The surface we are concerned with lies on a hemerythrin domain-containing protein from Methanomassiliicoccus luminyensis. It is mostly helical, mixing aliphatic side chains with tyrosines and polar groups, and it extends onto a loop near the end of the chain. The binder covering it was a nanobody of 121 residues.

The target's sequence: MCGAVRRPMMDLFEMIRKEHKEIMKATERLIGSDPADRVDTMGDLIVRALTHMSAEEHSIYPAIEQLQGVYRSIGLRNEEDHYMARAVLNDLLYKGLDHEHWTAKLQLLRDLFQRHMESEEDITFGAIAGHFTQEEINELADKYRKTQAELTRVGVPASTMANR

The starting nanobody: QVQLVESGGGLVQAGGSLRLSCAASGFPLFLANVYWYRQAPGKEREWVAAISGISGTTRYADSVKGRFTISRDNAKNTVYLQMNSLKPEDTAVYYCNVQLEDLFGKPYEYWGQGTQVTVSA

Here is the predicted structure of the unmutated complex.
């Protein structure tokens, strides 16, 4: 009996790198989209980005933030980047921007993602690998995947409703 | 700004079919949970069907299972309620309800104006 290769592991870092590439591709598709396609393309980006960011926020960032000094600062800055990304996405969704301002803000989002992801893959991954055992990293990966699974579940609303 | 417009209601004979639409503007509808409710004269508004935002999971009230199907077309930003084998007791105003949270968790709820469905014996 072999074959417990467990892929599961597309290890944590490989999984995050793959999701980074997917988010960047979705961002570029949105930048290149016509207004008629924008709703669907925007939705794809948001689902990918929110799922990814929330998974990191409930797994690797809390772990790094328990460390001291510069390592704690790395986690905090990553969370601030996520806050800024959410703010830009929220504006793109709800602020009613005209096409030119919408496009400019989206290009700003692309630049933020690129800088954040490059720093994360270069610095944050090293901090994790240097301070946690492989078993602890596997536990982070499990938490990462569990957070993503939770985000896809939605229940039926409560029977009581707010007034219209 | 978010707007919801229901359409597709009308008069139909028992055993017939209707397809209701709830078209949204102002946000991608699949980010929200979408619900159909109905209210018959003299009765309280009751839940009929739901489709979850991200997962697309569907759920139905017992009174309509097997007869009604909720679905979503993301390209048209529209949710549908296909109503088959209609009965006079399905006569009601049908409302689309959207519940969502923005990316910081602030909740929003929107209702359409309603569309009348009348099923004659």
């Amino acid at each position: 009996m072999c074959g417990a290769v467990r892929r599961p592991m597309m290890d944590l870092f490989e999984m995050i790198r793959k999701e980074h590439k997917e988010i960047m591709k979705a961002t570029e598709r949105l930048i290149g989209s016509d207004p008629a396609d924008r709703v669907d393309t925007m939705g794809d980006l948001i689902v990918r980005a929110l799922t990814h960011m929330s998974a990191e926020e409930h797994s690797i960032y809390p772990a790094i933030e328990q460390l001291q000094g510069v390592y704690r600062s790395i986690g905090l800055r990553n969370e601030e980047d996520h806050y800024m990304a959410r703010a830009v996405l929220n504006d793109l969704l709800y602020k009613g921007l005209d096409h030119e301002h919408w496009t400019a803000k989206l290009q700003l989002l692309r630049d933020l993602f690129q800088r954040h992801m490059e720093s994360e893959e270069d610095i944050t991954f090293g901090a994790i690998a240097g301070h946690f055992t492989q078993e602890e990293i596997n536990e982070l990966a499990d938490k990462y995947r569990k957070t993503q699974a939770e985000l896809t579940r939605v229940g039926v609303p409560a029977s009581t409703m707010a007034n219209r | 700004q978010v707007q919801l417009v229901e359409s597709g209601g009308g008069l139909v004979q028992a055993g017939g079919s209707l397809r209701l639409s709830c078209a949204a503007s102002g946000f991608p509808l699949f980010l929200a949970n979408v619900y159909w409710y109905r209210q018959a004269p003299g009765k309280e508004r009751e839940w009929v069907a739901a489709i979850s935002g991200i997962s697309g999971t569907t759920r139905y009230a017992d009174s309509v299972k097997g007869r009604f199907t909720i679905s979503r077309d993301n390209a048209k930003n529209t949710v549908y309620l296909q109503m088959n084998s209609l009965k006079p007791e399905d006569t009601a105003v049908y409302y689309c309800n959207v519940q969502l949270e923005d990316l910081f968790g602030k909740p929003y709820e929107y209702w359409g104006q309603g569309t009348q469905v009348t099923v004659s014996a």

Numbering runs sequentially along each chain, with no antibody scheme. At the outset, the binder's CDR1 lay across the target from V39 to V47 and reached L93 and Y94. CDR2 met V47, T152 and V154, while CDR3 covered the helix from Y83 to Y94.

All the structures and binding effects I describe were computed, and none was tested experimentally. Each variant was built on, and compared with, the best design up to then, which I call the baseline.

## Position 109

We began with E to V at position 109, in CDR3, and the predicted verdict was roughly neutral for binding. Neither side chain kept steady contact with the target, so removing the charge presumably mattered little, although the binder did settle differently. The starting design remained the baseline.

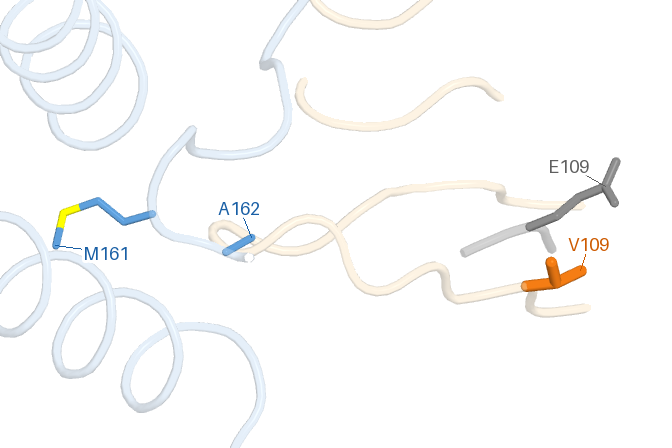
E to V at position 109 near the target's M161 and A162, with the old side chain gray, the new one orange and target residues blue. Dashes in these pictures mark polar contacts in a single prediction; some don't hold up in repeat predictions, and the text doesn't count them.

## Positions 99 and 104

The bottom line on Q to H at position 99 with F to L at position 104 was improved predicted binding. In CDR3, Q99 had grazed the target's P157, whereas histidine found no lasting partner. L104 covered the same target residues as phenylalanine had, Y83, R86, A87 and N90, so that patch apparently did not require a ring. The contacts offered no clear reason for the gain, but both replacements entered the baseline.

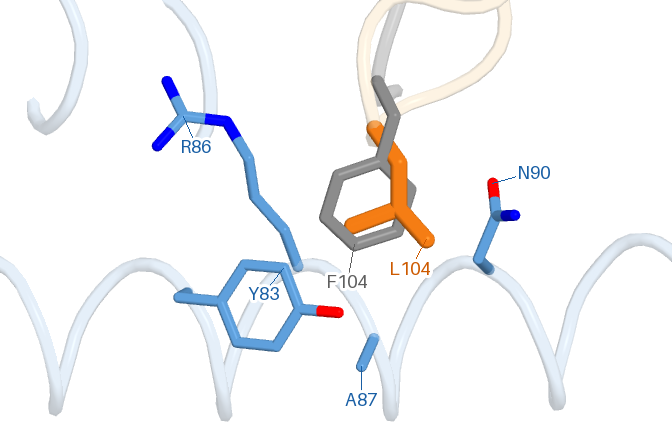
F to L at position 104, beside the target's Y83, R86, A87 and N90.

## Positions 100 and 103

When L to Q at position 100 and L to D at position 103 went into CDR3, predicted affinity fell sharply. L100 had rested against the target's Y94, and L103 had nestled among its I46, L50, L89, N90 and L93. The variant could not be placed reliably. Burying aspartate in such greasy surroundings would be costly, though the glutamine may have contributed. Neither was kept.

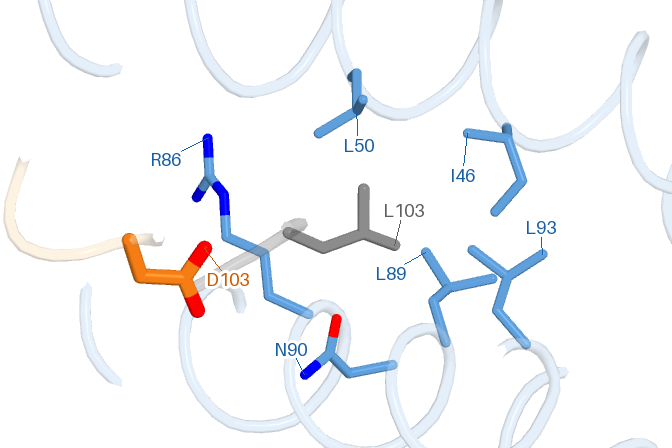
L to D at position 103, laid onto the earlier design's pose, with the target's I46, L50, R86, L89, N90 and L93.

## Positions 30 and 59

Next came F to V at position 30 and R to A at position 59, and the predicted call was enhanced binding. In CDR1, F30 had touched the target's V39 and G43; valine touched G43 and V47. In CDR2, alanine gave up arginine's hydrogen bond to the target's V154 backbone and only brushed V156. The binder moved, bringing its P28 against the target's V39 and G43. Smaller side chains may have allowed a better seating, and both were carried forward.

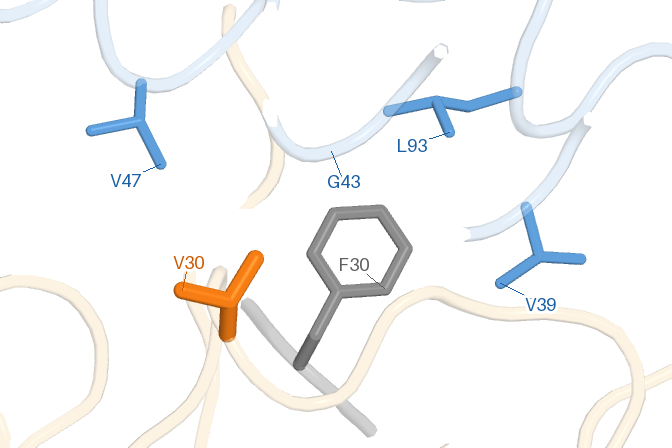
F to V at position 30, with the target's V39, G43, V47 and L93.

## Position 102

With D to E at position 102, modelled binding deteriorated severely relative to the baseline. This CDR3 aspartate had hydrogen-bonded to the target's N90 and leaned against Y94, and with glutamate no dependable binding arrangement emerged. Since the charge was unchanged and this was the only replacement, I infer that the site needed aspartate's short reach. D102 stayed.

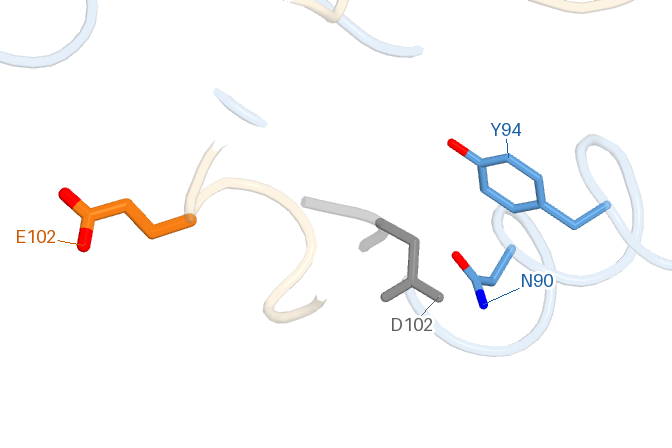
D to E at position 102, laid onto the earlier design's pose, with the target's N90 and Y94.

## Positions 30 and 103

For V to N at position 30 with L to Y at position 103, the computed verdict was strongly destabilizing for binding. V30 had covered the target's G43 and V47, and L103 had fitted against its L50, R86, L89 and N90. The new complex was too uncertain to read. Tyrosine may have been too bulky, or asparagine poorly suited to a nonpolar patch. Both were dropped.

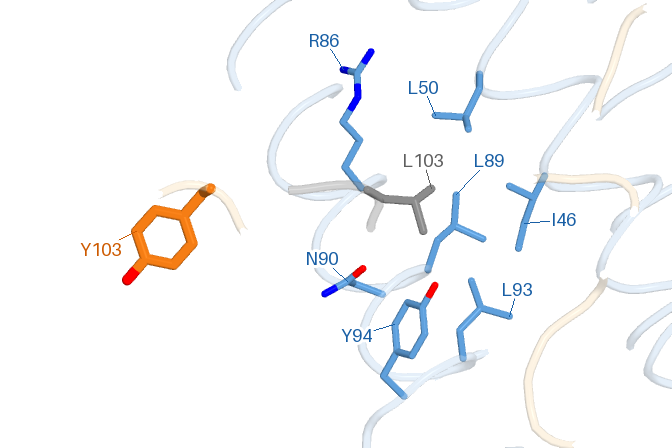
L to Y at position 103, laid onto the earlier design's pose, with the target's I46, L50, R86, L89, N90, L93 and Y94.

## Positions 31 and 57

The prediction for L to N at position 31 and T to I at position 57 came down to much poorer binding. L31 in CDR1 had bridged the target's I46 and L93, while T57 in CDR2 had lain against its V154. No trustworthy placement was found. One replacement put an amide against hydrocarbon and the other removed a hydroxyl; either could have hurt, and the baseline stood.

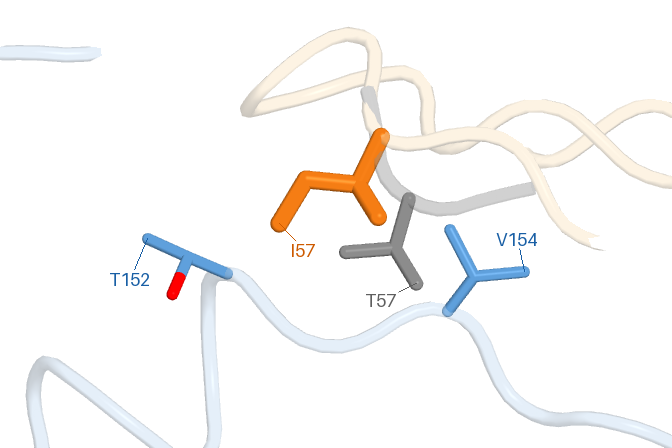
T to I at position 57, near the target's T152 and V154.

## Positions 102 and 104

Putting in D to E at position 102 and L to K at position 104 sent expected affinity steeply down. D102 had engaged the target's N90 and Y94, and L104 its Y83, R86, A87 and N90, but the variant's position was unresolved. Lysine might be repelled by R86. However, glutamate alone had already done comparable damage, so we learned little about lysine. Neither was adopted.

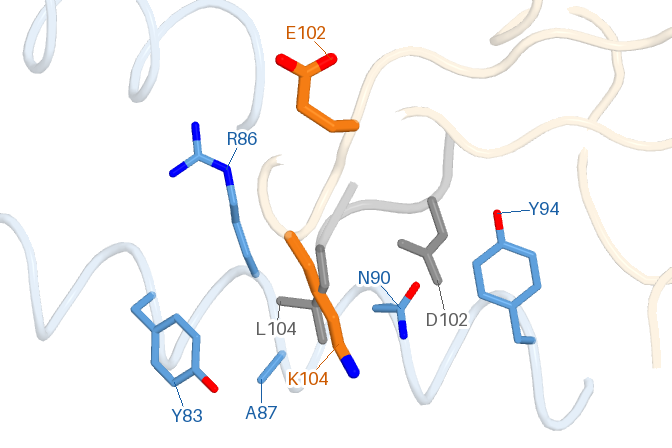
L to K at position 104 and D to E at position 102, with the target's Y83, R86, A87, N90 and Y94.

## Positions 28 and 107

We then looked at P to T at position 28 with P to K at position 107, which were predicted to enhance binding. In CDR1, P28 had met the target's V39, G43 and L93; threonine met L93 and Y94. Position 107, in CDR3, had no persistent contact before or after. As the binder repositioned, its V30 moved to the target's L93, L31 reached L50 and I54 reached L151, while F27 left Y94. Releasing proline's backbone constraint at either site may have permitted this. Both joined the baseline.

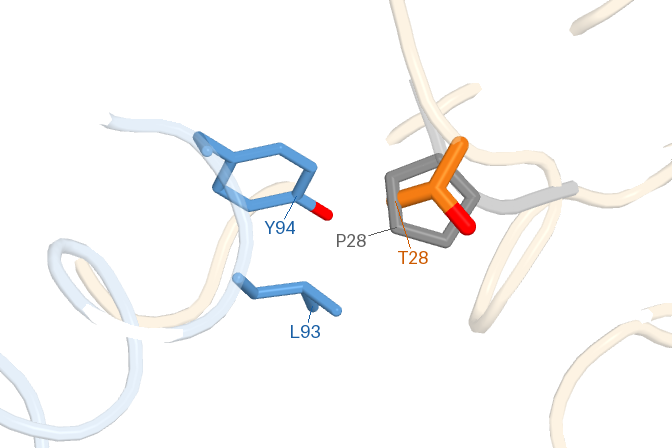
P to T at position 28, with the old binder laid onto the new pose, beside the target's L93 and Y94.

## Position 35

Against that baseline, Y to T at position 35 weakened predicted binding. The CDR1 tyrosine had hydrogen-bonded to the backbone of the target's G155 and rested on P157. Threonine only skimmed P157, and the binder's T57 also lost a hydrogen bond to the target's T152 backbone. Threonine has a hydroxyl too, but probably lacked the length to deliver it. Tyrosine was retained.

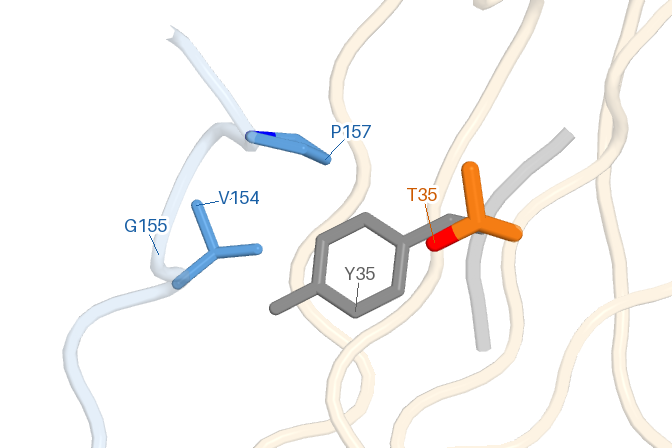
Y to T at position 35, with the target's V154, G155 and P157.

## Positions 30 and 51

For V to Y at position 30 with I to M at position 51, the modelled verdict was destabilizing. Tyrosine kept valine's contact with the target's L93, added V39 and G43, and hydrogen-bonded to the backbone of V39 and D40. In CDR2, methionine just brushed the target's V154, as isoleucine had, and the binder's T57 lost its bond to T152. The contacts did not clearly explain the decline: position 30 touched more, yet the variant was set aside.

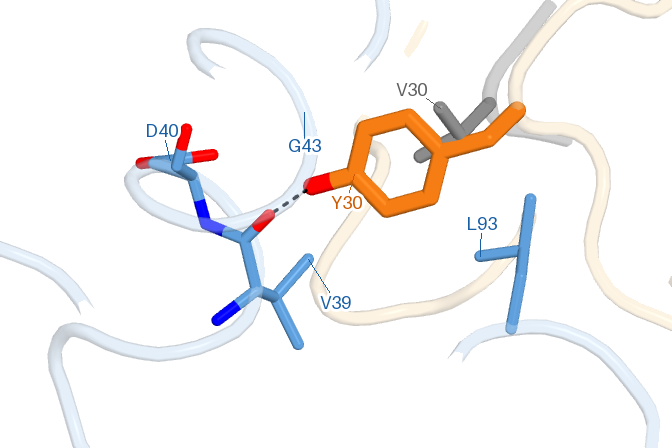
V to Y at position 30, with the target's V39, D40, G43 and L93.

## Positions 50 and 102

The bottom line on A to P at position 50 and D to Y at position 102 was far poorer predicted binding. In CDR2, proline made fuller contact with the target's V154 than alanine had. Y102 still touched the target's Y94 but lost N90, hydrogen bond included. Its neighbors loosened too, with L103 leaving the target's R86 and L104 leaving N90. That fitted a need for aspartate, although proline could also have distorted the binder. Neither was kept.

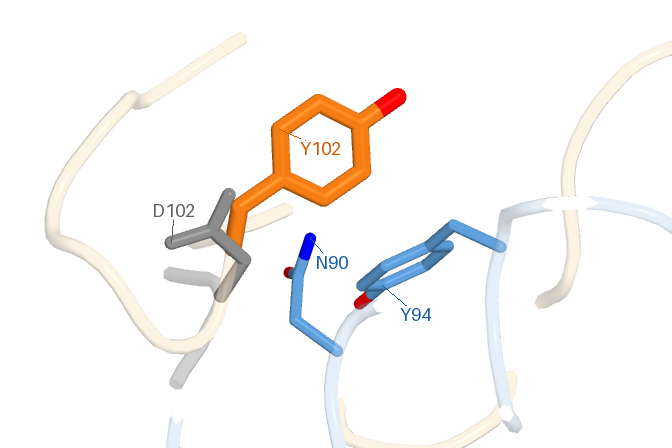
D to Y at position 102, with the target's N90 and Y94.

## Position 100

When L to V at position 100 went in alone, predicted affinity rose. Leucine had pressed against the target's Y94, and valine scarcely reached it. The binder's F27 regained contact with Y94, while its L31 traded the target's L50 for L93. Perhaps the shorter side chain, still nonpolar, made room for CDR1. This became the baseline.

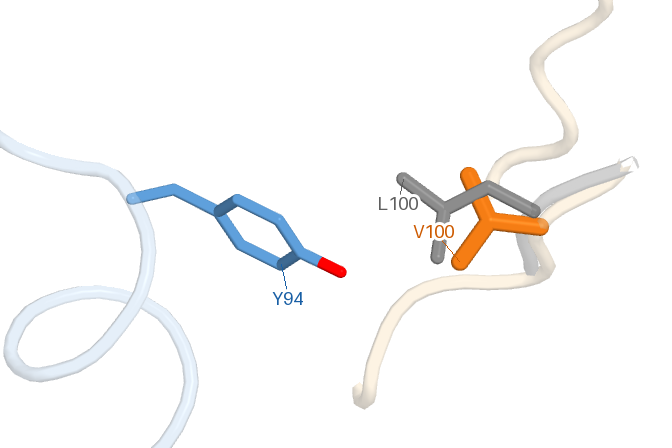
L to V at position 100, beside the target's Y94.

## Positions 27 and 51

For F to M at position 27 with I to M at position 51, the predicted call was little change in binding. M27 did not maintain phenylalanine's contact with the target's Y94, and M51 stayed at the fringe of V154. The binder's T57 again lost its bond to the target's T152. Apparently neither lost interaction was essential by itself. The baseline was unchanged.

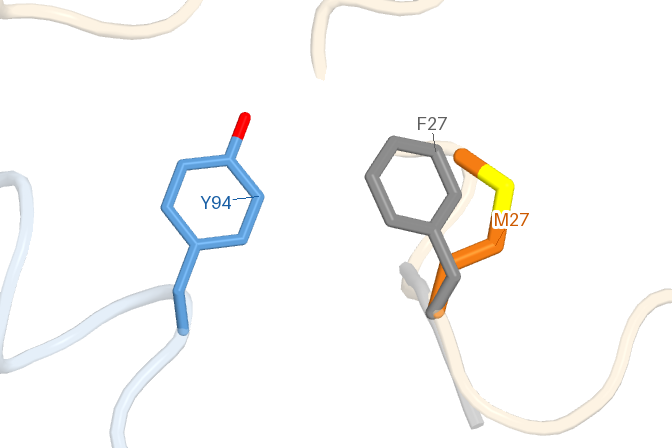
F to M at position 27, near the target's Y94.

## Positions 28 and 103

With T to M at position 28 and L to V at position 103, computed binding deteriorated greatly. T28 had touched the target's L93 and Y94. L103 had contacted its I46, R86, L89 and N90, with backbone hydrogen bonds to R86 and N90. The model could not settle on a placement. Valine may have been too short to fill leucine's space, though methionine's part was unknown. Both were discarded.

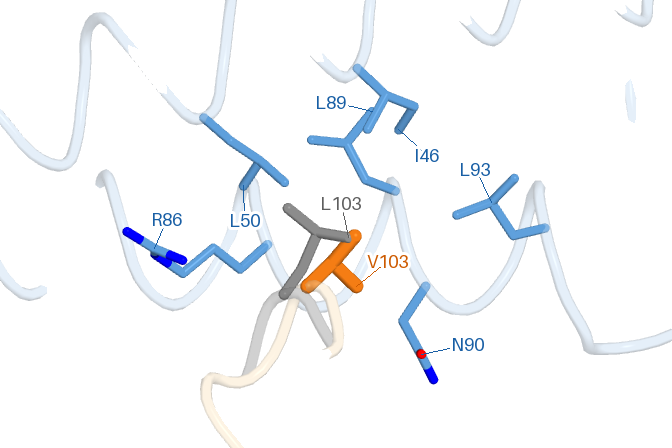
L to V at position 103, with the target's I46, L50, R86, L89, N90 and L93.

## Positions 30 and 103 again

The change was V to I at position 30 with L to E at position 103, and the predicted verdict was heavily destabilizing. V30's contact with the target's L93 and L103's fit beside its I46 and L89 gave way to an uncertain complex. Isoleucine is a mild change, so I suspect the charge introduced among hydrophobic residues, though it was not isolated. We kept the baseline.

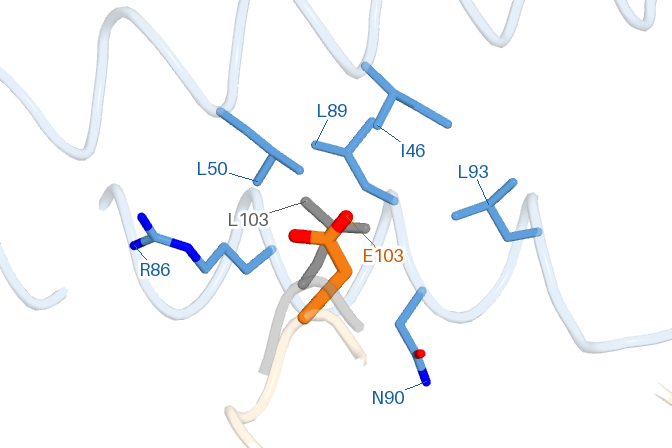
L to E at position 103, with the target's I46, L50, R86, L89, N90 and L93.

## Positions 50 and 104

A to M at position 50 with L to E at position 104 came out with much poorer predicted binding. A50 had lightly touched the target's V154 and G155, and L104 had covered its Y83, R86, A87 and N90. No credible arrangement remained. Glutamate might have paired with R86, but losing leucine's nonpolar surface, or crowding position 50, could have outweighed that. Neither went forward.

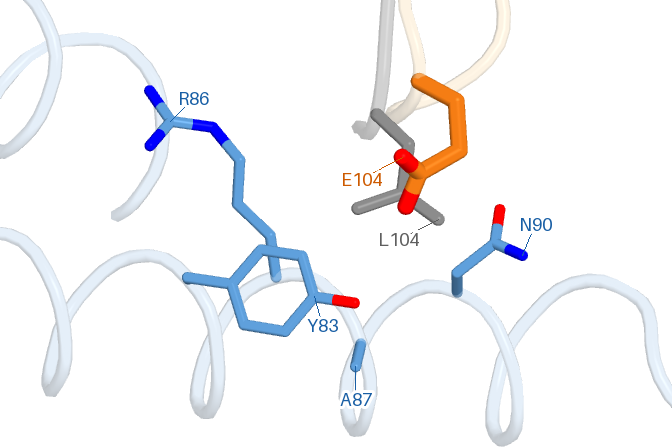
L to E at position 104, with the target's Y83, R86, A87 and N90.

## Positions 28 and 104

When T to F at position 28 and L to F at position 104 were introduced, expected affinity fell. F104 touched the same target residues as leucine. F28 left the target's Y94 for V39 and M42, staying on L93 and forming a backbone hydrogen bond there. The binder shifted: its V30 and L31 lost the target's L93, and Y35 lost its bond to G155. Added bulk may have displaced CDR1, and the pair was not retained.

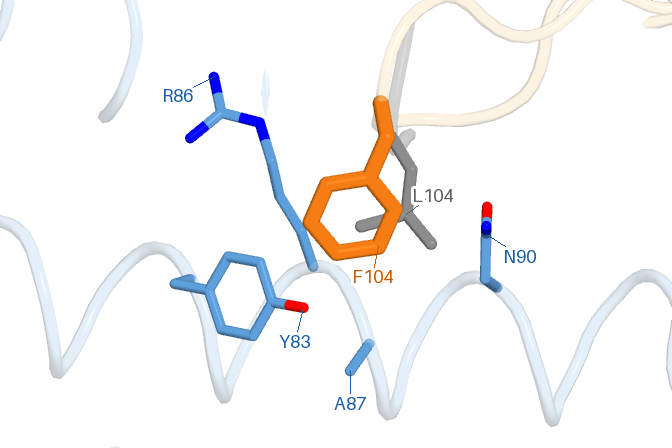
L to F at position 104, with the target's Y83, R86, A87 and N90.

## What this target wants

The best design overall carried T28, V30, A59, H99, V100, L104 and K107, and was predicted to bind far better than the start, with a confidently modelled interface.

Its sequence: QVQLVESGGGLVQAGGSLRLSCAASGFTLVLANVYWYRQAPGKEREWVAAISGISGTTAYADSVKGRFTISRDNAKNTVYLQMNSLKPEDTAVYYCNVHVEDLLGKKYEYWGQGTQVTVSA

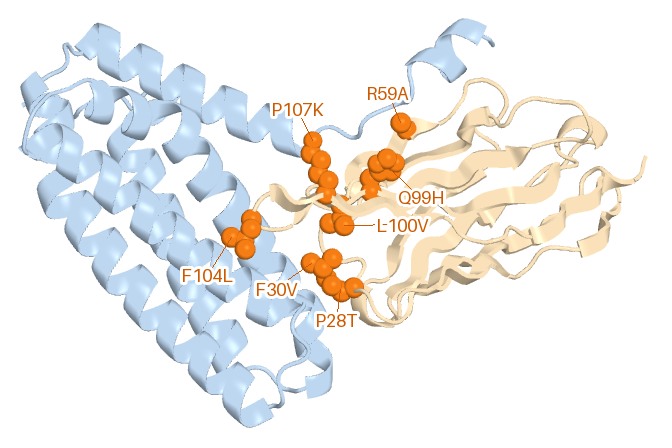
The whole final complex, with the target pale blue, the binder pale orange and side chains that differ from the start as orange spheres.

The predictions favor a CDR3 built on D102, L103 and L104: a short acid hydrogen-bonding to the target's N90, a leucine against its I46 and L89 with backbone bonds to R86 and N90, and a nonpolar side chain over Y83 and A87. Every variant altering L103 fared far worse, though each carried another replacement.

In CDR1, they favor modest side chains at 28 and 30, leucine at 31 against the target's I46 and L93, and tyrosine at 35 to reach G155 and P157. At nearby position 100 in CDR3, valine was preferred to leucine. The binder's I54, S55 and T57 completed the interface around the target's T152, and framework Y37 and W47 covered P157, though of these only T57 was varied.

The things to avoid, on these predictions, are lengthening D102 and shortening Y35, and, less certainly because the replacements came in pairs, charge at 103 or 104, a polar residue at 31, and aromatic bulk at 28 or 30.